Shaping a minibinder against a Haliotis brevican core protein-like target

Our starting design was a 90-residue minibinder that laid its first strand alongside a strand of the target, a brevican core protein-like sequence from Haliotis. None of these binders was made or tested, and both their structures and their outcomes were computed.

Here is the target: MASCTLITTVTGLMFTNMKHQLNCPTTVVDASLYGCFELCWRDRQCLSFFARESPQKCCLAPSRYLEGDLVGQPGINYFWLYPDYCHPDTGYTLSRQTDLCYRLYTEQKSWDTANQKCKADGGSLIKLNTPRKINHIKDVITSSSVYNSIGGFAIGGILSGQWAWSDGSEITHDDWDDGQPVPDVSKTRVVMAMTSGYKWKSAEPVESGGYICELPFVSLNPYV

And here is the starting binder: DEEAVERQVLIDFGRALREFRRQRPDRRALLAIVQFRYDGRVYNLEIEIRNDGGRETLDAVLEVDGRTRRYSYDSREIREIEREARRLER

In silico complex, binder last:
Amino acid sequence: MASCTLITTVTGLMFTNMKHQLNCPTTVVDASLYGCFELCWRDRQCLSFFARESPQKCCLAPSRYLEGDLVGQPGINYFWLYPDYCHPDTGYTLSRQTDLCYRLYTEQKSWDTANQKCKADGGSLIKLNTPRKINHIKDVITSSSVYNSIGGFAIGGILSGQWAWSDGSEITHDDWDDGQPVPDVSKTRVVMAMTSGYKWKSAEPVESGGYICELPFVSLNPYV
Amino acid sequence: DEEAVERQVLIDFGRALREFRRQRPDRRALLAIVQFRYDGRVYNLEIEIRNDGGRETLDAVLEVDGRTRRYSYDSREIREIEREARRLER
């Protein structure tokens, strides 16, 4: 018997009478409120938008602004856009460009304990299975003074016969540092290492470090 | 078939209403798009929840294969939708 399978759920949450203190940090376009919502959804870089009622104007934005960035402005409303698999209350970061919902943790845990934390969040250690995902995460780490001081971040790669992600899929696209992974049977986990600019190294399960969790793209969708 | 789709629509209304109620009381609207598949067809559901001076409304459009179905509910009906959606999710 067929059942309903969710593909996409997107919410536009309104902050009434607010504009960016710099007016529009991007480009203003002509659109109705719902047209603005659709434009933001279609633009994979868009995470929020400002909508003016009269005349109908739209300002799409690649980030979510906080009260410190906003000022009161009658006639302009501000909306956050988020899919249901990456709710803002989780504390996870949405990257629509890479379809990632992820969180970097700087607290030190072994790979196995880190993975348990990710599972408690409802996810797993992050799967970086494309160049875009790999590069995005490296950029996030290296552009932050908090993250780029952490010696390494555990990610979801495991050696079990062959290197694979924790969901069992084979690692076909990688970012191993020169000479990695080492041929050492005790080093069965993947870590993004500071010493190589966060390229990958093999590591023992007990090695402590930071870690990166992801929440799954929620889908009862056809790619089960 | 159609019962399963309408059940999913009610569940989605409930989800959108719960998110709307999590907002500060001065929020005037929530917009949502839900896309789901049933029996090989893709359904597009657009939901708008508004609060105009204490009077809540929910308006929605469900589209499949170019055909549309519209929903429009007032404050009283919304309370019944919330109750029914919670029941269907259990």
């Amino acid at each position: 018997m067929a059942s309903c399978t969710l593909i996409t759920t997107v919410t536009g949450l309104m902050f009434t009478n607010m504009k960016h203190q710099l007016n529009c940090p991007t480009t203003v376009v002509d659109a109705s409120l719902y047209g603005c919502f659709e434009l933001c959804w279609r633009d994979r870089q868009c995470l929020s938008f400002f909508a003016r009622e009269s005349p109908q104007k739209c300002c799409l934005a690649p980030s979510r602004y906080l009260e410190g960035d906003l000022v009161g402005q009658p006639g302009i409303n501000y909306f956050w856009l988020y899919p249901d698999y990456c709710h803002p209350d989780t504390g996870y970061t949405l990257s629509r460009q890479t379809d990632l919902c992820y969180r970097l943790y700087t607290e030190q845990k072994s790979w196995d304990t880190a993975n348990q934390k990710c599972k408690a969040d409802g996810g797993s250690l992050i799967k970086l299975n494309t160049p875009r995902k790999i590069n995005h995460i490296k950029d996030v780490i290296t552009s932050s003074s908090v993250y780029n001081s952490i010696g390494g971040f555990a990610i979801g790669g495991i050696l079990s016969g062959q290197w694979a992600w924790s969901d069992g899929s084979e690692i076909t696209h990688d970012d191993w540092d020169d000479g990695q992974p080492v041929p050492d049977v005790s080093k069965t986990r993947v870590v993004m290492a500071m010493t190589s600019g966060y390229k990958w190294k093999s590591a023992e399960p007990v090695e402590s470090g930071g870690y990166i969790c992801e929440l799954p793209f929620v889908s009862l969708n056809p790619y089960v | 078939d159609e019962e399963a789709v309408e059940r999913q629509v009610l569940i989605d209304f409930g989800r959108a209403l719960r998110e709307f109620r999590r907002q500060r009381p001065d929020r005037r609207a929530l917009l949502a798009i839900v896309q789901f598949r049933y029996d090989g067809r893709v359904y597009n559901l657009e939901i708008e929840i508004r609060n105009d001076g204490g009077r809540e409304t929910l308006d929605a459009v469900l589209e499949v294969d170019g055909r549309t179905r519209r929903y429009s509910y007032d404050s009283r009906e919304i309370r019944e939708i919330e109750r029914e959606a919670r029941r269907l999710e259990r």

Binder residues L31, I33, Q35 and R37 made backbone hydrogen bonds along the target strand from G12 to T5. The side chains of L31 and I33 also rested against a target helix, around F37. Nearby, the binder's first helix set Q8 against target C4 and hydrogen bonded through E19 to target Y82 and H87. Each round modified the best design so far, which I'll call the parent.

Carrying Q23M and V34N in round one, the binder was predicted to bind like the parent. In the loop, methionine leaned on target L13 just as glutamine had, while strand position 34 only grazed the target with either side chain. Neither substitution was kept.

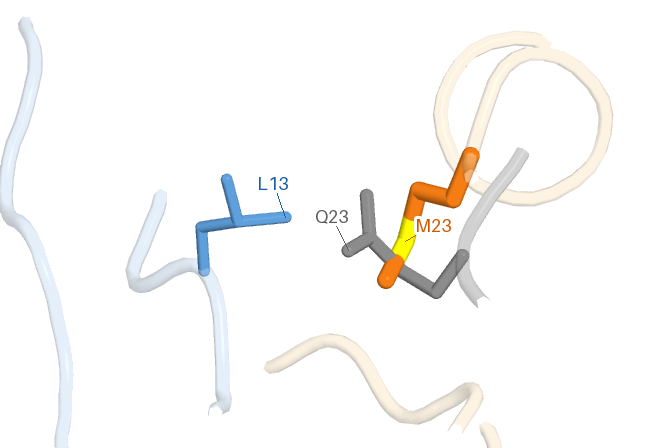
Binder Q23M beside target L13, with the old side chain gray, the new one orange and the target blue. Here and below, any dashes link polar atoms that lie close in one sampled model; only those that persist from model to model count as bonds in the text.

Round two brought A29R and I33V, both in the first strand, and predicted affinity worsened. Binder A29 had rested on target M14, and I33 on target F37. The variant could not be placed reliably on the target, so I can't tell you what became of those contacts. The parent stayed.

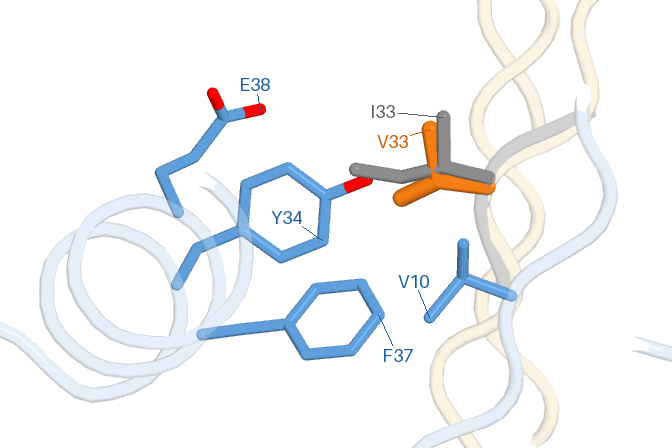
Binder I33V, laid onto the earlier design's pose, with target V10, Y34, F37 and E38.

Engineered into the parent in round three, Q8M and R37E greatly tightened predicted binding. Methionine kept the helix's contact with target C4 and also reached Y223, an aromatic partner suited to a flexible, nonpolar side chain. Binder I11 now met target P222 and Y223, and binder D12 hydrogen bonded to that tyrosine, though binder F36 lost target C4 and L6. Position 37 reversed its charge but still paired with target T5 and touched I7. The visible gains lay around the helix, but either substitution could have contributed. Both went forward.

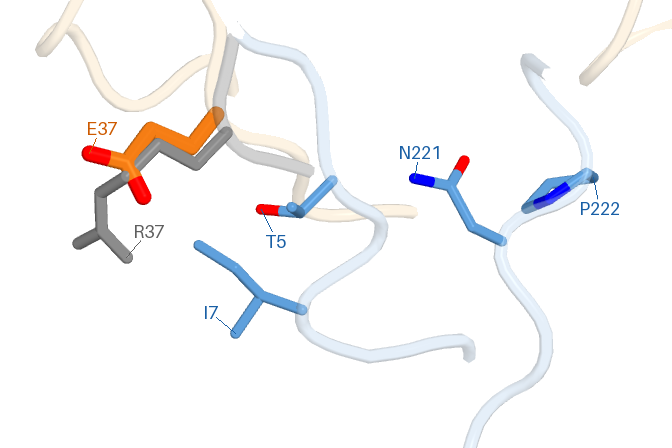
Binder R37E with target T5, I7, N221 and P222.

Round four put I33V and E37H into this parent, giving what was expected to be a poorer binder. The smaller valine still paired with target V10 and touched F37, and histidine preserved the contacts with target T5 and I7. The contacts didn't explain the decline, and both substitutions were dropped.

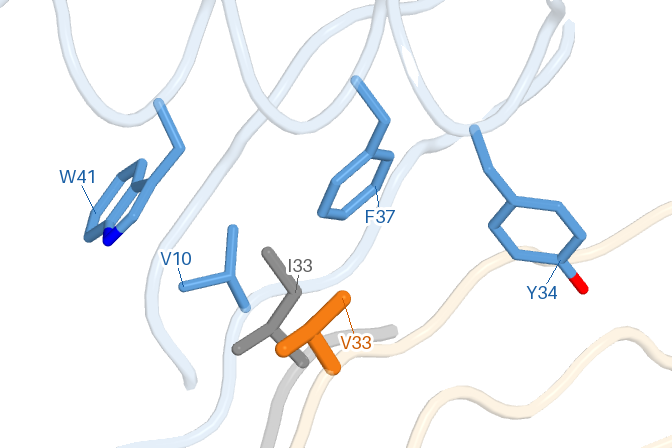
Binder I33V with target V10, Y34, F37 and W41.

What R15M and R28L did to modelled binding, in round five, was reduce it. On the helix, methionine stayed against target P222 but could not replace arginine's hydrogen bond to target T9. In the loop, leucine gave a previously unengaged position a contact with target M14. Perhaps the lost polar interaction outweighed the added nonpolar one. The parent was retained.

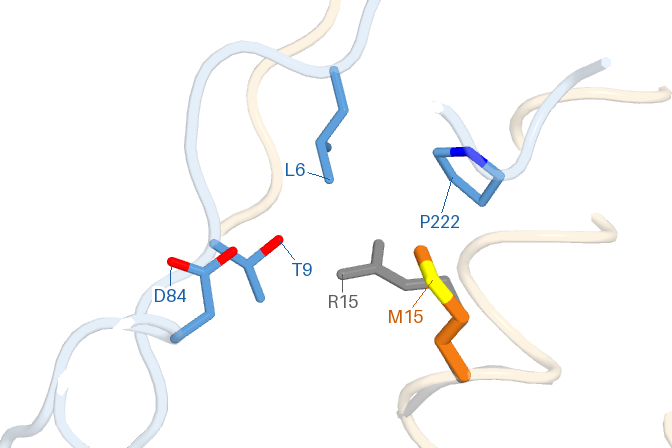
Binder R15M with target L6, T9, D84 and P222.

Carrying M8Q and E46Q in round six, the binder was predicted to bind worse than the parent. With glutamine back at position 8, binder residues 8, 11 and 12 lost their interactions with target Y223. On the second strand, Q46 still touched target Y34 and removed a negative charge near target E38, which ought to have eased repulsion. That pointed to the missing methionine as the likelier cause, without isolating it. Neither change survived.

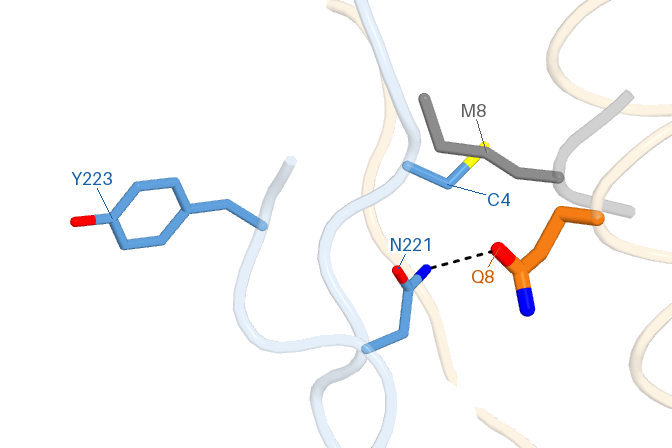
Binder M8Q with target C4, N221 and Y223.

Round seven introduced R22E and L31I, and computed affinity fell. Helix residue R22 had only brushed target H87, and glutamate found no lasting partner. Isoleucine kept the backbone bond to target G12 and the contacts with target L33, F37 and F79, even adding Y34. So touching more residues was no guarantee of improvement. Either the altered branching or the reversed charge may have hurt, and the pair was discarded.

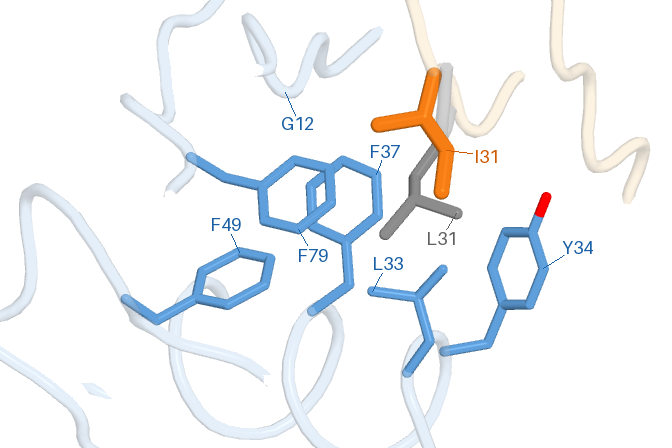
Binder L31I among target G12, L33, Y34, F37, F49 and F79.

Built into the first strand in round eight, A32R and I33R tightened predicted binding. Alanine had scarcely reached the target, whereas R32 lay against target T9, hydrogen bonded to T11, made a backbone hydrogen bond with Y34 and formed a salt bridge with D84. Binder R33 kept isoleucine's pairing with target V10 and its contact with F37, then extended to W41. Arginine offers a long hydrocarbon stem and a flat, charged tip, which plausibly suited both the acidic partner and the aromatic rings. Both substitutions entered the parent.

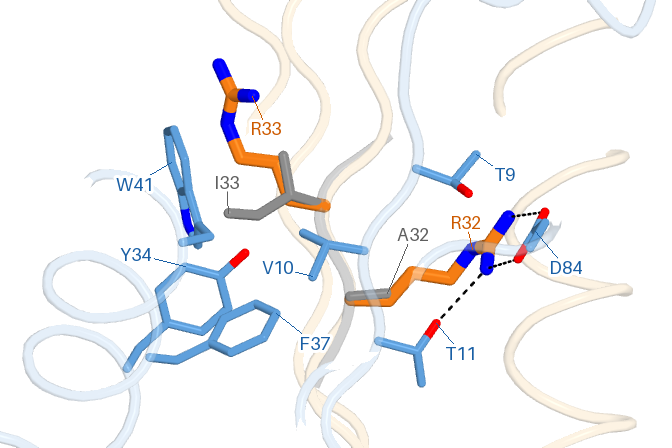
Binder A32R and I33R with target T9, V10, T11, Y34, F37, W41 and D84.

With L31V and I47W, round nine produced what was expected to be a far poorer binder. Valine held the backbone bond to target G12 and still touched F37, but lost leucine's contacts with target L33, Y34 and F79. It was probably too short for that hydrophobic patch. On the second strand, I47 had skimmed target Y34, while tryptophan made no stable contact, and its bulk may have disturbed the binder itself. The parent stood.

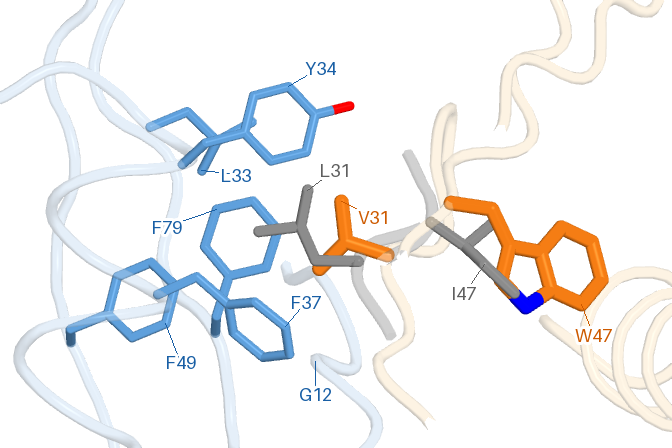
Binder L31V and I47W with target G12, L33, Y34, F37 and F79.

What L31I and Q35M did in round ten was sharply reduce predicted binding. Isoleucine retained most of leucine's partners but this time missed target F79, and binder R33 came away from target W41. Methionine preserved glutamine's backbone bonds to target I7 and T8 and added packing against T8. With the strand pairing intact, side-chain fit seemed the likelier problem. Neither substitution was kept.

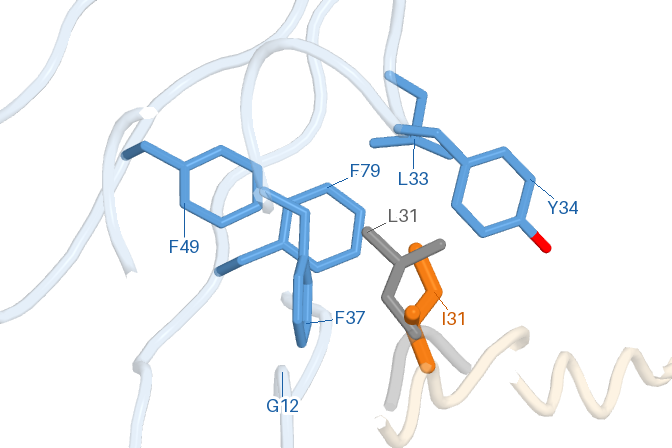
Binder L31I with target G12, L33, Y34, F37, F49 and F79.

Carrying V34H and Q35M in round eleven, the binder was computed to bind far worse than the parent. Histidine sat on target T9 as valine had, and methionine kept the backbone bonds while adding contacts with target T8 and Y223. Little there accounted for so large a drop. Q35M had now featured in two steep declines, which made it suspect, although it never appeared alone. The parent remained.

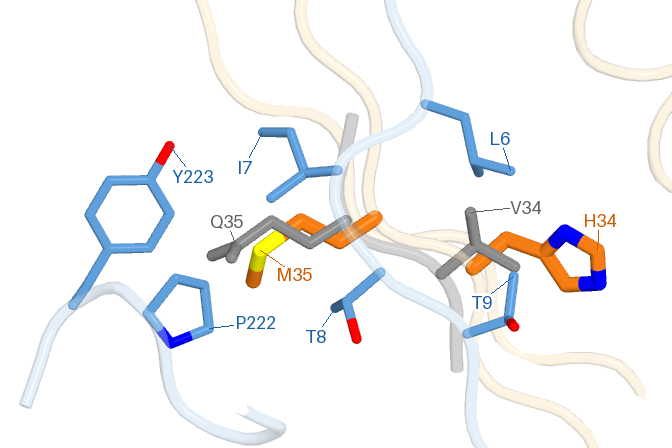
Binder V34H and Q35M with target I7, T8, T9 and Y223.

Round twelve brought R32K and R50P, and predicted affinity worsened. Lysine preserved the salt bridge with target D84 but lost arginine's interactions with target T9, T11 and Y34, suggesting that charge was only part of arginine's contribution. Binder R50 had hardly touched target L33, and proline made no lasting contact. Lacking a backbone amide hydrogen, proline could also have unsettled the second strand. Both were set aside.

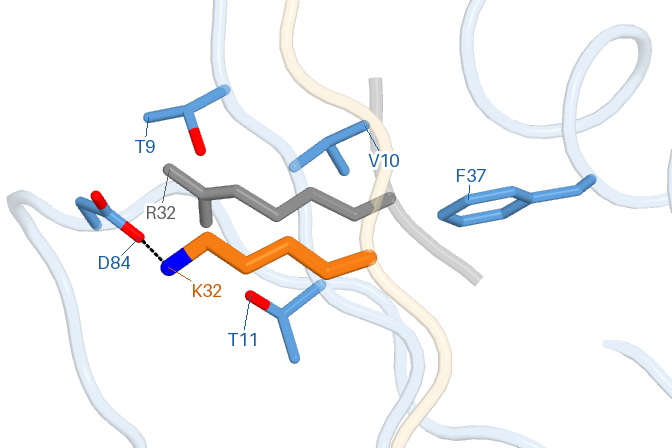
Binder R32K with target T9, V10, T11, F37 and D84.

Engineered into the parent alone in round thirteen, L30F loosened modelled binding. This strand position rested on target T11 with either side chain. Elsewhere some contacts appeared, but binder R22 lost its salt bridge with target D89, and the loop lost hydrogen bonds to target M14 and T16. The larger ring may have shifted the neighboring loop. Leucine stayed.

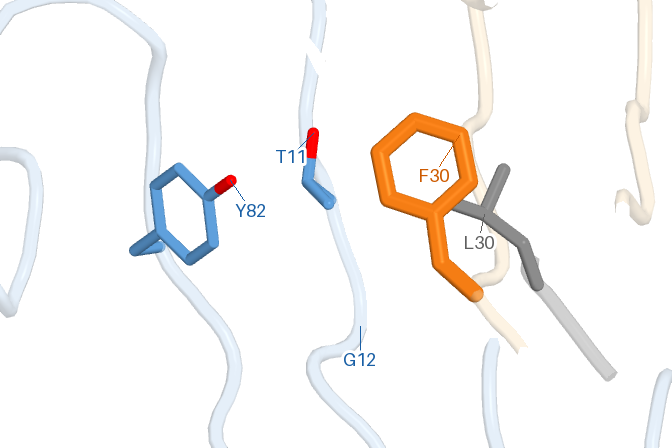
Binder L30F with target T11, G12 and Y82.

M8F and R33V, in round fourteen, gave what was expected to be a poorer binder. In this parent, M8 touched target C4, and phenylalanine reached Y223 as well. Valine retained arginine's pairing with target V10 and its contacts with F37 and W41, so the contacts offered no clear explanation. One possibility was that those rings preferred arginine's length and positive charge. The parent was unchanged.

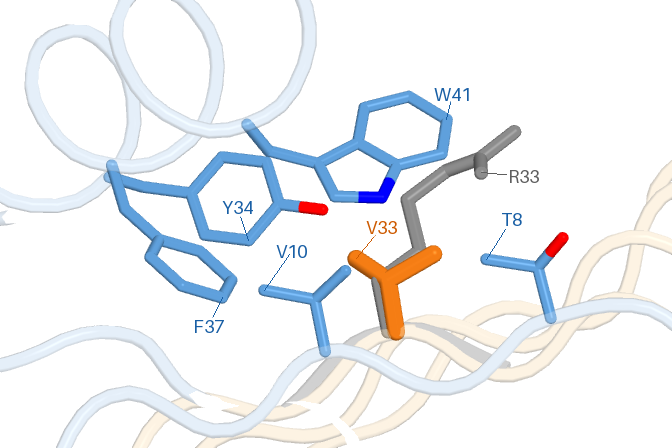
Binder R33V with target T8, V10, Y34, F37 and W41.

What Y38N did to predicted binding, in round fifteen, was improve it. At the end of the first strand, tyrosine had lain across target A2, S3 and C4. Asparagine kept the C4 contact and hydrogen bonded to the backbone of target S3, while binder D1 gained a contact with target A2. A compact amide apparently suited this stretch of backbone better than a broad ring. This substitution came alone, so it earned the credit, and it joined the parent.

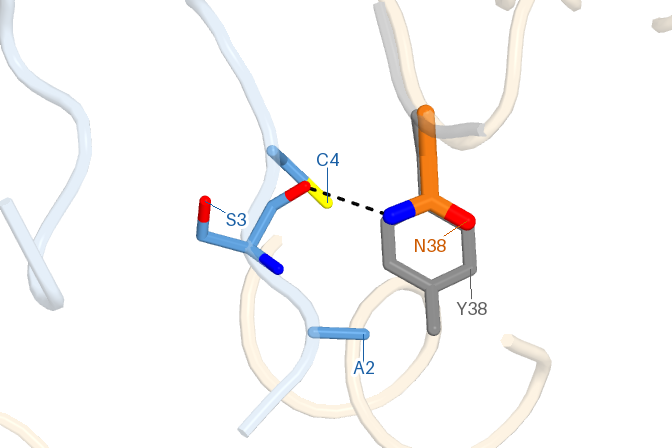
Binder Y38N with target A2, S3 and C4.

Carrying Q23Y and A29G in round sixteen, the binder was predicted to bind about as well as the parent. Tyrosine maintained the loop's contact with target L13 and added a hydrogen bond to target D89. Position 29 only grazed target M14, with or without its methyl group. Meanwhile, target E53 exchanged its salt bridge with binder R28 for one with R50. The pair was not adopted.

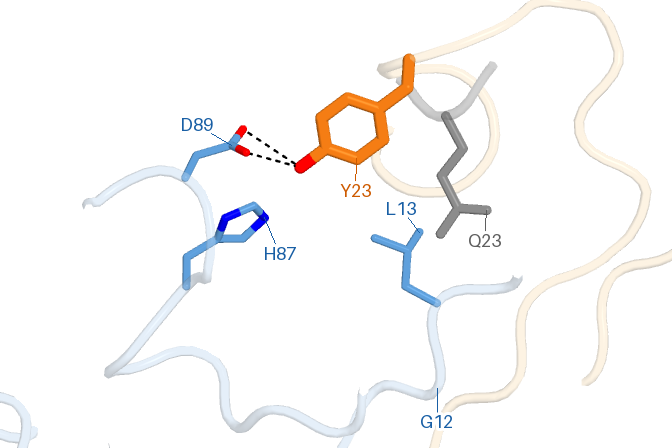
Binder Q23Y with target G12, L13, H87 and D89.

Round seventeen combined Q23Y with E89L, and computed affinity held about level. Tyrosine again covered target L13, now also touching and hydrogen bonding to target H87 and D89. On the binder's second helix, leucine reached target Y223, where glutamate had had no regular partner. The extra contacts brought no evident benefit, and the parent stayed.

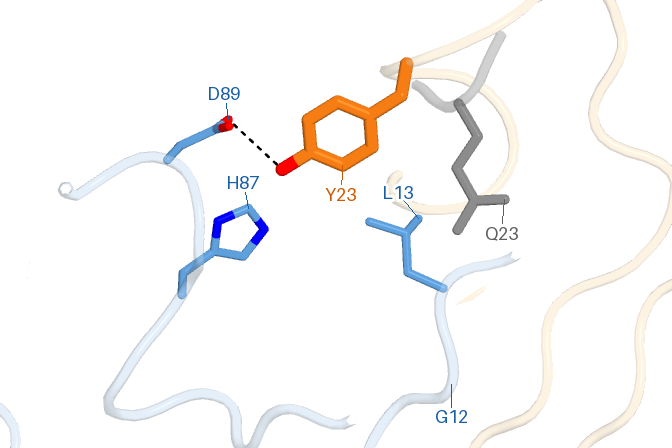
Binder Q23Y beside target G12, L13, H87 and D89.

The best design overall was therefore the one from round fifteen, carrying Q8M, A32R, I33R, R37E and Y38N, and it was predicted to bind far better than the start, with a confidently modelled interface.

Here is its sequence: DEEAVERMVLIDFGRALREFRRQRPDRRALLRRVQFENDGRVYNLEIEIRNDGGRETLDAVLEVDGRTRRYSYDSREIREIEREARRLER

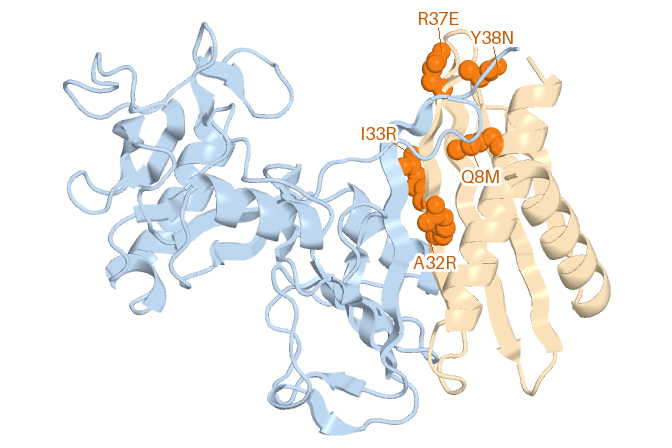
The whole final complex, with the target pale blue, the binder pale orange and the side chains that differ from the start as orange spheres.

So what did this target want? The predictions favored a binder strand paired through positions 31, 33, 35 and 37, with side chains matched to the surface beside it. That meant leucine at 31 for the target's L33, Y34, F37 and F79 patch, arginine at 32 for target T9, T11 and D84, and arginine at 33 beside target W41. Farther along, they favored keeping glutamine at 35 and placing asparagine at 38, against the backbone of target S3. They also favored methionine at helix position 8, over target C4, together with glutamate at 37, though that gain, like the arginines', belonged to a pair.

The predictions argued directly against phenylalanine at binder position 30. With less certainty, because these substitutions came with others, they discouraged valine or isoleucine at 31, lysine at 32, valine at 33 and methionine at 35. Loop position 23 appeared tolerant, but along the paired strand even conservative replacements accompanied weaker predicted binding.